The starting design is a nanobody directed against the circadian clock protein KaiB from Hymenobacter.

Target sequence: MAEAATPLEEDLSFVPEYDLQLYIAGSSPTSMRALDNLRAICAQYLSGRHQLAVVDLHQHPERASEDEVLGVPMLLKKRPGLVRRLVGDLSNRDRVLKALGLL

Starting nanobody sequence: QVQLQESGGGLVQAGGSLRLSCAASGSGLRPFGDGWYRQAPGKQRELLASIFSNGITTYADSVKDRFTISRDNAKNTVYLQINSLKPEDTAVYYCNSLAEGASGDFRLYWGQGTQVTVSS

Modelled complex:
């Protein structure tokens, strides 16, 4: 891909429809499971339609209160629609899909 | 921006092996966790294996005895060794990486995919 694609990335039309954050506590087994589960769902249902950020509360403990983190791991759907929070390792696929508005 | 390039796919006979590579380039390369996925024709993309910056690996049950994920930090490259290949392993294989963004969070980047075809 040539560098010419960079100007298109500045166009607001390239803002992904789904804006997702996952809050974790270091590399705990539960956090790693949540990340694997979330990335699998994003790959299956949201390919090309999402951005995902991971916030490690061991590195950024101030984000727990600032972002009203209810527990870890926690999925936060910032867009589209209403903000949704889902705590846990995200192993229940149907619950995650419902929180994302996909079921 | 981080860019990912998969390579190492191709045509192989059943029982054979391939090593897939996913090379990362760009600014801000501080990987947290990398994954390998595949998508067969008419199927959804599935997670096969993950490797995290602490060295821990995870595998889908369907591949845990035949596939091995590893990482060469000096090359910013993650590998998937796929052994004892079967025709049902035929798919496009994708990598992704969580790498540090400007705000100190980790952002997800995807590669373009590499085709693996296993003949009987």
């Amino acid at each position: 891909m040539a560098e010419a694609a960079t100007p298109l990335e500045e166009d607001l039309s390239f803002v992904p429809e789904y804006d997702l954050q996952l809050y974790i506590a270091g590399s705990s087994p539960t956090s790693m499971r949540a990340l694997d589960n979330l990335r699998a769902i994003c790959a299956q249902y949201l390919s090309g339609r999402h951005q995902l950020a991971v916030v490690d509360l061991h590195q950024h403990p101030e984000r727990a209160s600032e972002d009203e983190v209810l527990g870890v791991p926690m999925l936060l759907k910032k867009r589209p629609g209403l903000v949704r929070r889902l705590v846990g390792d995200l192993s229940n696929r149907d619950r995650v899909l419902k929180a994302l508005g996909l079921l | 921006q981080v860019q990912l390039q998969e390579s190492g796919g191709g045509l192989v006979q059943a029982g054979g092996s391939l090593r897939l590579s996913c090379a990362a380039s760009g600014s801000g390369l501080r990987p947290f966790g990398d994954g390998w996925y595949r998508q067969a024709p008419g199927k959804q993309r599935e997670l096969l294996a993950s490797i995290f910056s602490n060295g821990i690996t995870t595998y889908a049950d369907s591949v845990k005895d035949r596939f091995t994920i590893s990482r060469d930090n000096a090359k910013n490259t993650v590998y998937l060794q796929i052994n004892s290949l079967k025709p049902e392993d035929t798919a496009v294989y994708y990598c992704n990486s969580l790498a540090e963004g400007a705000s100190g969070d980790f952002r997800l980047y995807w590669g373009q995919g590499t085709q693996v075809t296993v003949s009987s």

Residues are numbered sequentially along each chain, not by an antibody scheme. All structures and binding changes here are computed predictions, not measurements.

The binder's CDR1, CDR2 and framework lie against a target helix that carries Met32, Leu35, Asp36, Arg39 and Ala43. CDR3 runs alongside a target strand, pairing backbone to backbone at Leu52 and Val54. Each variant makes one swap in the template, the best design so far, and is compared with it.

## Glutamine at position 104

Substituting glutamine for Gly104 in CDR3 greatly reduces predicted affinity. The glycine backbone hydrogen-bonds to the target's His60, whereas the variant cannot be placed on the target with confidence. The loop may need glycine's conformational freedom or small size here. The starting design remains the template.

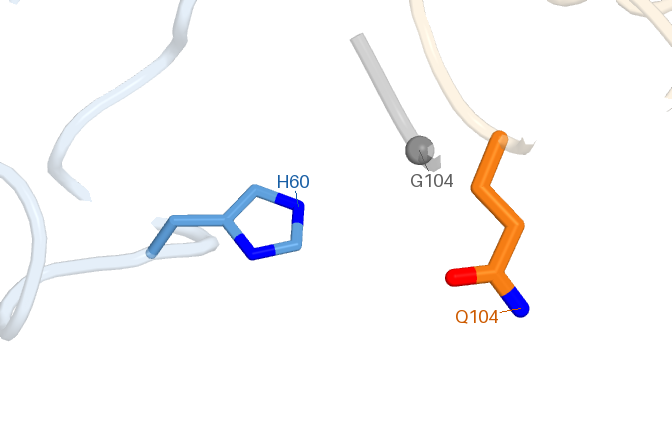
Glutamine in place of Gly104, laid onto the earlier pose near the target's His60, with the old side chain gray, the new one orange and target residues blue. Here and below, any dashes link polar atoms that lie close in one sampled model; only those that persist from model to model count as bonds in the text.

## Alanine at position 56

The predicted effect of alanine in place of Ile56, in CDR2, is positive. Both residues rest against the target's Met32, so the bulk of isoleucine seems unnecessary. The binder's Gly33 loses a backbone hydrogen bond to the target's Arg39, and the contacts do not explain the gain. This variant becomes the template.

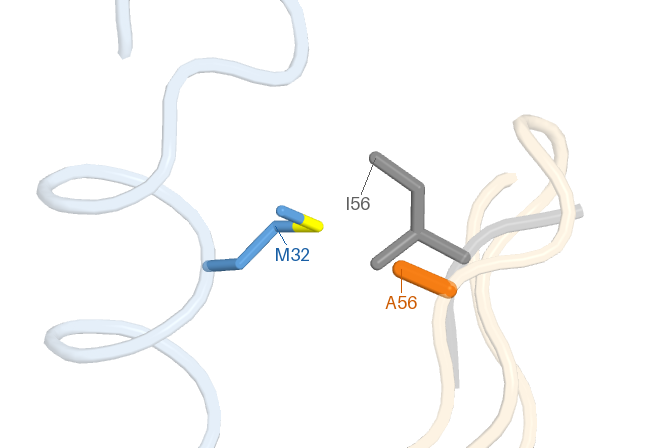
Alanine in place of Ile56, with the target's Met32.

## Glutamine at position 33

Once glutamine replaces Gly33 in CDR1, the binder is expected to bind far more loosely. Glycine only grazes the target's Arg39, yet the variant has no reliable pose. A long side chain may crowd the helix or distort the loop, and Gly33 stays.

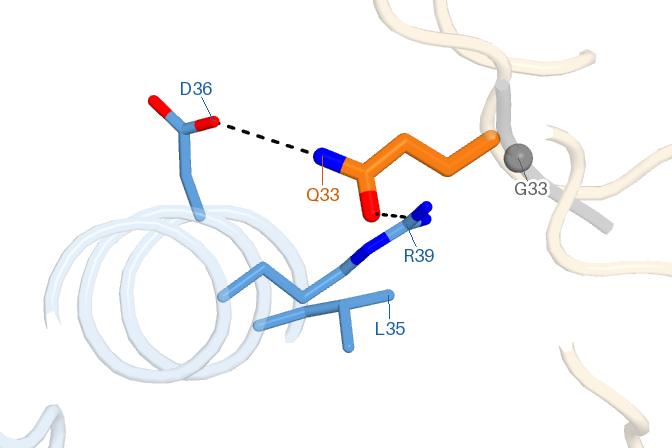
Glutamine in place of Gly33, with the target's Leu35, Asp36 and Arg39.

## Arginine at position 50

If arginine is introduced in place of Ser50 in CDR2, predicted binding weakens sharply. Serine hydrogen-bonds to both Asp36 and Arg39 of the target; with arginine, the binder's placement is uncertain. A site that suits a small hydroxyl probably cannot hold a long, charged side chain. Serine is kept.

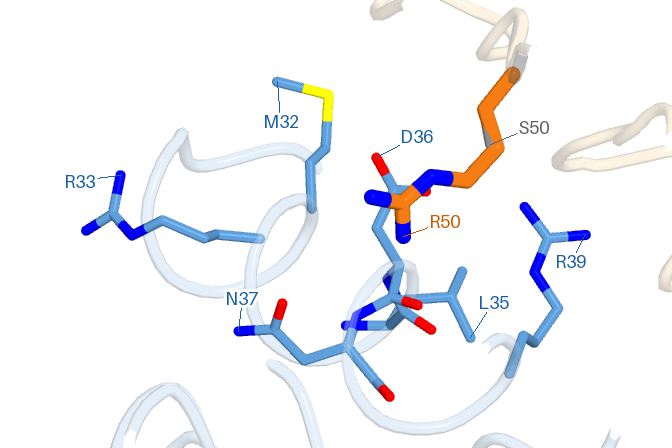
Arginine in place of Ser50, laid onto the earlier pose, with target residues including Asp36 and Arg39.

## Histidine at position 52

Consider histidine in place of Phe52 in CDR2, which greatly worsens predicted binding. Phenylalanine covers the target's Met32, Leu35 and Asp36, while the variant finds no dependable pose. The smaller, more polar ring is presumably a poor match for this largely nonpolar patch. The template is unchanged.

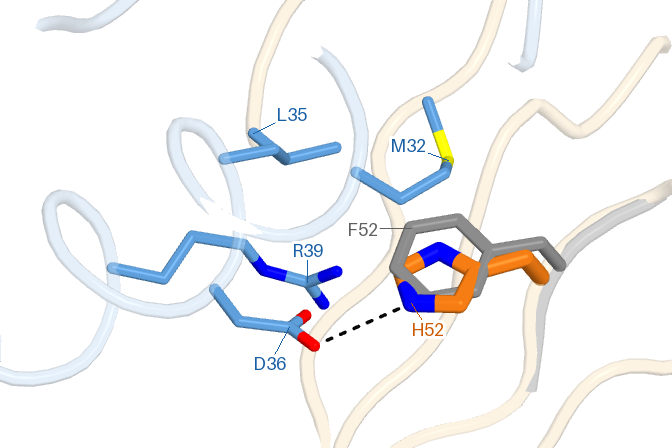
Histidine in place of Phe52, with the target's Met32, Leu35, Asp36 and Arg39.

## Aspartate at position 104

With aspartate in place of Gly104, computed affinity is much worse. As with glutamine, a pose with a backbone hydrogen bond to the target's His60 gives way to an uncertain one. Neutral and acidic replacements fare alike, suggesting that the problem is having a side chain here. Glycine stays.

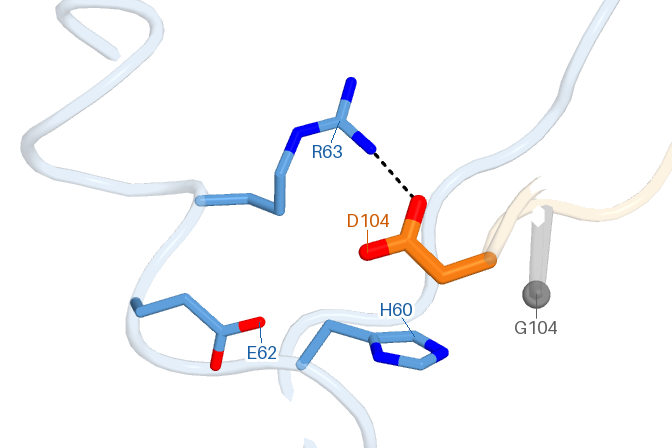
Aspartate in place of Gly104, with the target's His60, Glu62 and Arg63.

## Glycine at position 54

Substituting glycine for Asn54 in CDR2 strongly reduces predicted affinity. Asparagine leans on Ser27 in a target loop, and the variant has no trustworthy pose. So modest a contact hardly explains the loss; glycine may also loosen CDR2. The swap is dropped.

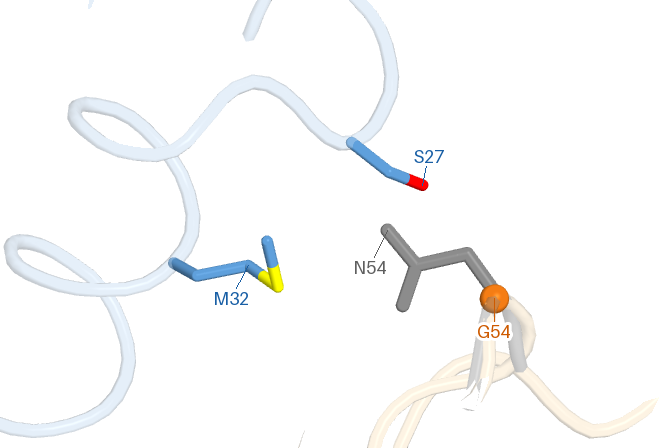
Glycine in place of Asn54, with the target's Ser27 and Met32.

## Asparagine at position 58

The modelled effect of asparagine in place of Thr58, in CDR2, is negative. Both residues hydrogen-bond to the target's Asp36, but the binder's Leu47 loses its contact with that aspartate. The amide may disturb the local fit even while preserving the bond. Threonine remains.

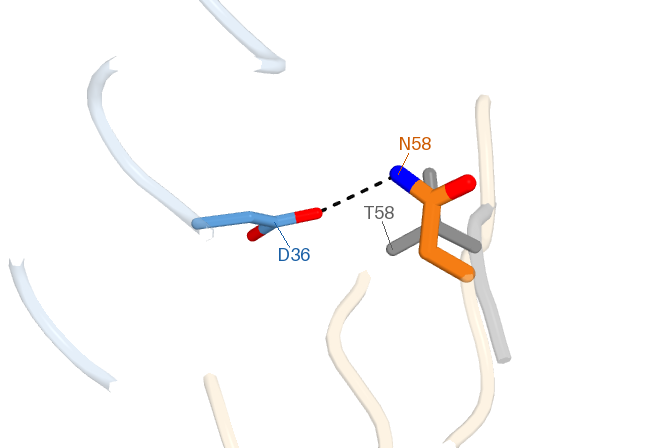
Asparagine in place of Thr58, with the target's Asp36.

## Tyrosine at position 52

Once tyrosine takes the place of Phe52, the binder is predicted to bind more tightly. The ring still covers the target's Met32, Leu35 and Asp36, and the residue now hydrogen-bonds to Asp36 and Arg39. The binder's framework Tyr37 also gains a hydrogen bond to that arginine. Unlike histidine, tyrosine keeps the six-membered ring and adds polarity at its tip, which seems to suit a nonpolar patch bordered by charges. This variant becomes the template, carrying Ala56 and Tyr52.

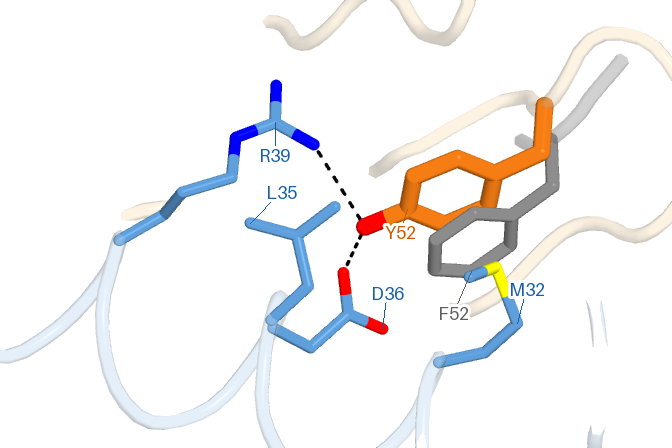
Tyrosine in place of Phe52, with the target's Met32, Leu35, Asp36 and Arg39.

## Serine at position 106

If serine replaces Phe106 in CDR3, binding is expected to weaken greatly. Backbone pairing with the target's Val54 survives, but packing against that valine disappears, and the binder's Arg107 loses contact with the target's Ala53. Strand pairing apparently needs the support of a large side chain. Phenylalanine is retained.

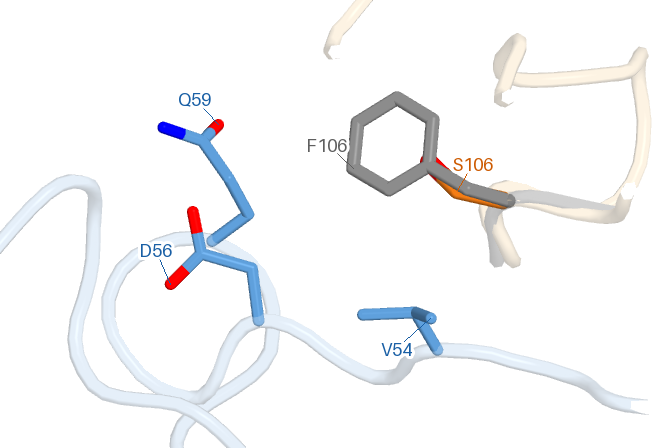
Serine in place of Phe106, with the target's Val54, Asp56 and Gln59.

## Glutamate at position 108

Consider glutamate in place of Leu108 in CDR3, which greatly improves predicted binding. In the current template, leucine only brushes the target's His50 and Leu52. Glutamate hydrogen-bonds to His50 and lies against Leu52, although the binder's Leu98 loses contact with the target's Val54. The gain plausibly comes from a carboxylate that gives the histidine a partner, on a stem that can still pack. Glu108 joins the template.

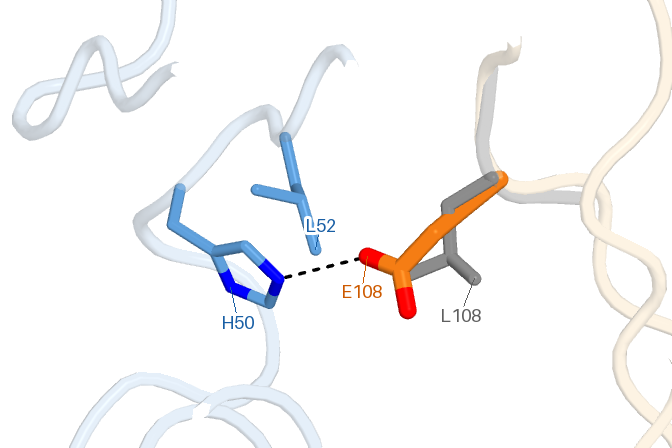
Glutamate in place of Leu108, with the target's His50 and Leu52.

## Tyrosine at position 106

With tyrosine in place of Phe106, predicted affinity is essentially maintained. Tyrosine keeps the backbone pairing and packing at the target's Val54 and adds a hydrogen bond to its Gln59. Taken with the serine variant, this suggests that the ring matters and the extra bond adds little. Phe106 stays.

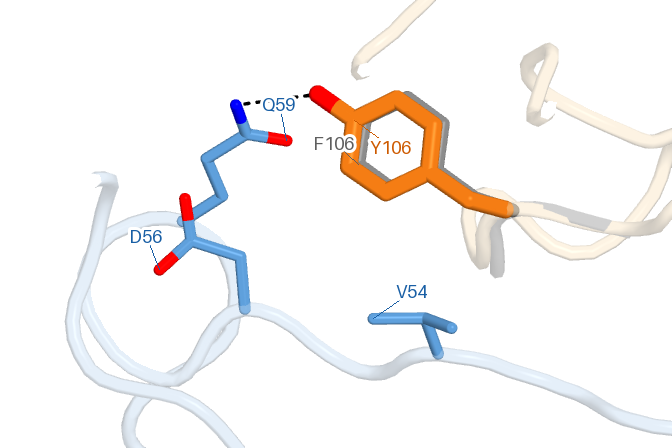
Tyrosine in place of Phe106, with the target's Val54, Asp56 and Gln59.

## Leucine at position 32

Substituting leucine for Phe32 in CDR1 is about neutral for predicted affinity. Both touch the target's Ile24 and Leu35, and leucine trades Gly26 for Met32 and Val54. Elsewhere, the binder's Ser53 and Asn54 gain hydrogen bonds to the target's Ser27, and its Leu47 meets the target's Arg39, while its Arg45 loses backbone pairing with the target's Gln44. Either hydrophobic residue seems to serve, and the template keeps phenylalanine.

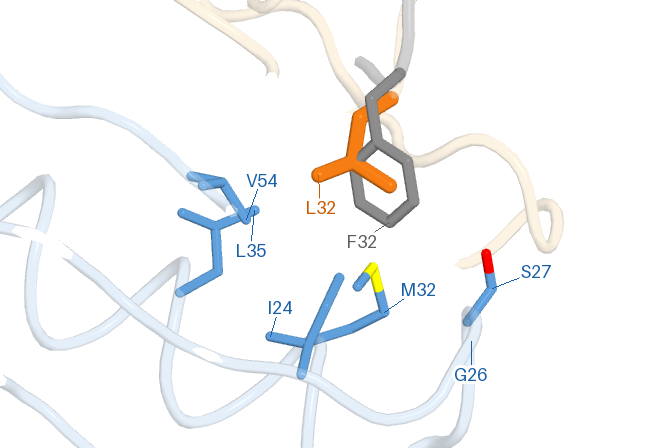
Leucine in place of Phe32, with target residues including Ile24, Met32, Leu35 and Val54.

## Glutamate at position 50

The computed effect of glutamate in place of Ser50 is strongly negative. Serine's hydrogen bonds to the target's Asp36 and Arg39 give way to a like charge beside Asp36. The framework suffers too: Tyr37 loses its bond to the target's Arg39, and Arg45 its contacts with the target's Ala43 and Gln44. Repulsion probably contributes, but arginine also fared badly, so the site appears to need something small and neutral. Serine stays.

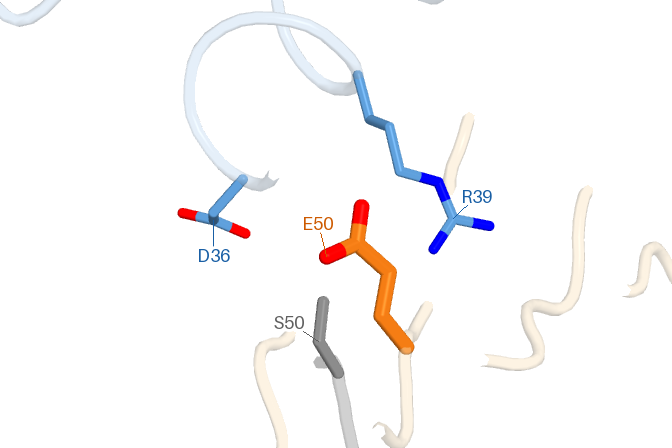
Glutamate in place of Ser50, with the target's Asp36 and Arg39.

## Asparagine at position 30

Once asparagine replaces Arg30 in CDR1, the binder is expected to bind much as before. Neither residue makes lasting contact with the target, which probably explains why removing the charge matters so little. The template is unchanged.

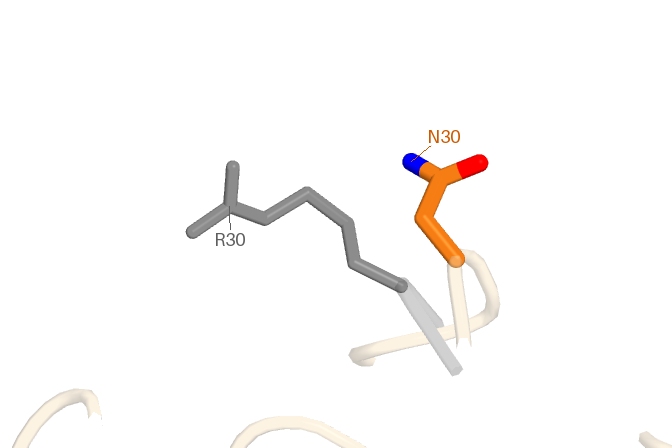
Asparagine in place of Arg30, with no target residue near enough to draw.

## Aspartate at position 98

If aspartate is introduced in place of Leu98 in CDR3, predicted binding weakens greatly. Leucine packs against the target's Leu35 and Arg39, and aspartate exchanges this for a salt bridge to Arg39. The binder's Ser50 loses its bond to that arginine, its Tyr52 stops packing against the target's Asp36, and its Arg45 again unpairs from the target's Gln44. The salt bridge apparently cannot repay the lost packing and disturbed neighbors. Leucine is kept.

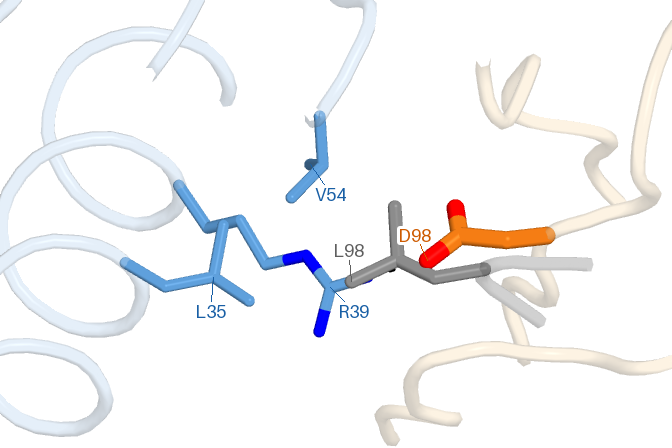
Aspartate in place of Leu98, with the target's Leu35, Arg39 and Val54.

## Leucine at position 100

Consider leucine in place of Glu100 in CDR3, which leaves predicted binding about the same. Neither side chain engages the target consistently, so the added hydrophobic surface presumably has nothing to cover. Glu100 remains.

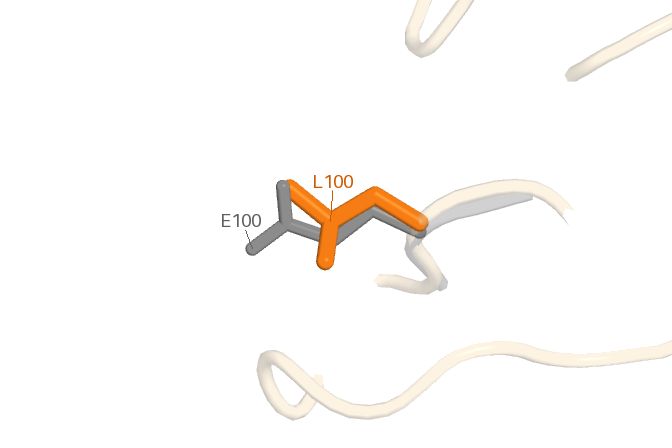
Leucine in place of Glu100, with no target residue near enough to draw.

## Glutamate at position 105

With glutamate in place of Asp105 in CDR3, modelled affinity is roughly maintained. Both acids lie against the target's Ala53 and Val55 and form a salt bridge with its Arg63. The site seems to accept either length, and the template keeps aspartate.

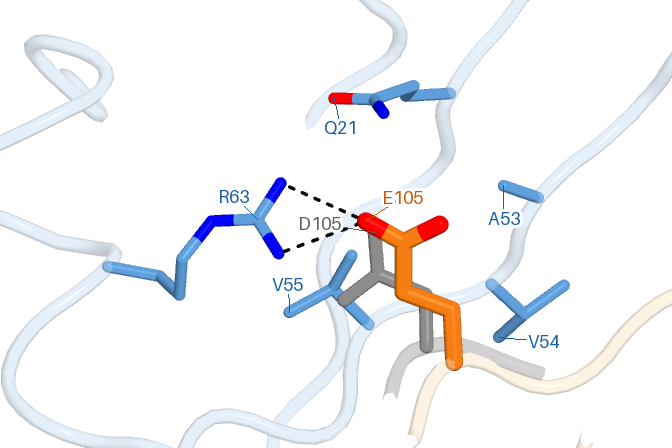
Glutamate in place of Asp105, with target residues including Ala53, Val55 and Arg63.

## Glycine at position 58

Substituting glycine for Thr58 has little effect on predicted affinity. Threonine hydrogen-bonds to and packs against the target's Asp36, which glycine scarcely reaches. The binder's Ser50 loses its bond to the target's Arg39, while its Asn54 gains one to the backbone of the target's Ser27. Threonine's bond thus appears dispensable, and the earlier loss with asparagine more likely reflects poor fit. The swap is not carried forward.

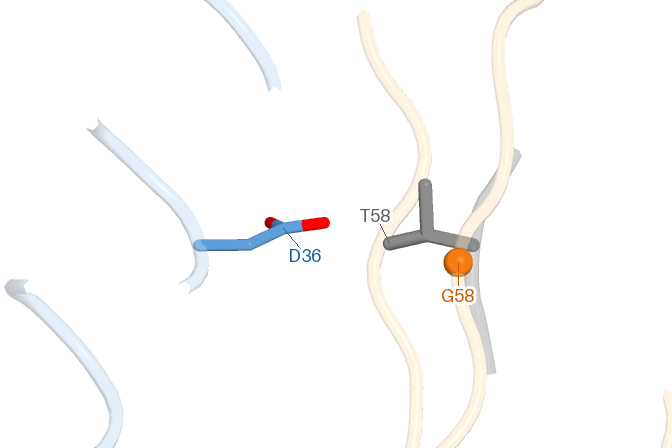
Glycine in place of Thr58, with the target's Asp36.

## The resulting design

The best design has alanine in place of Ile56, tyrosine in place of Phe52 and glutamate in place of Leu108. Its interface is modelled with confidence, and it is predicted to bind far better than the starting design.

Final sequence: QVQLQESGGGLVQAGGSLRLSCAASGSGLRPFGDGWYRQAPGKQRELLASIYSNGATTYADSVKDRFTISRDNAKNTVYLQINSLKPEDTAVYYCNSLAEGASGDFREYWGQGTQVTVSS

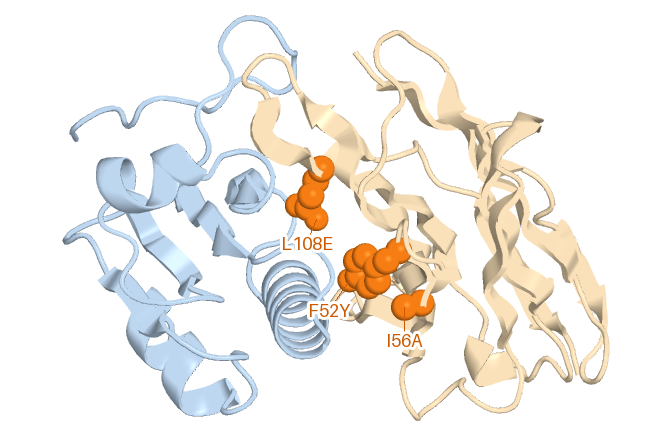
The final complex, with the target pale blue, the binder pale orange and the side chains that differ from the start as orange spheres.

## What KaiB asks of a binder

Against the target helix, the predictions favor nonpolar packing edged with neutral hydrogen bonds to Asp36 and Arg39. In the binder, this means tyrosine at 52, a small serine at 50, leucine at 98 and a hydrophobic residue at 32. Alanine is preferred to isoleucine at 56, and Asn54 is worth keeping.

Along the target strand, they favor an aromatic ring at binder position 106 over the target's Val54, and glutamate at 108 to meet its His50. Either acid serves at 105, opposite the target's Arg63.

The predictions argue against replacing the binder's glycines at 33 and 104, placing long charged residues at 50, using histidine at 52 or asparagine at 58, and giving up packing at 98 or 106. Swaps at 30 and 100, away from the target, make little difference. An added hydrogen bond or salt bridge is no guarantee of a predicted gain, especially when it costs packing.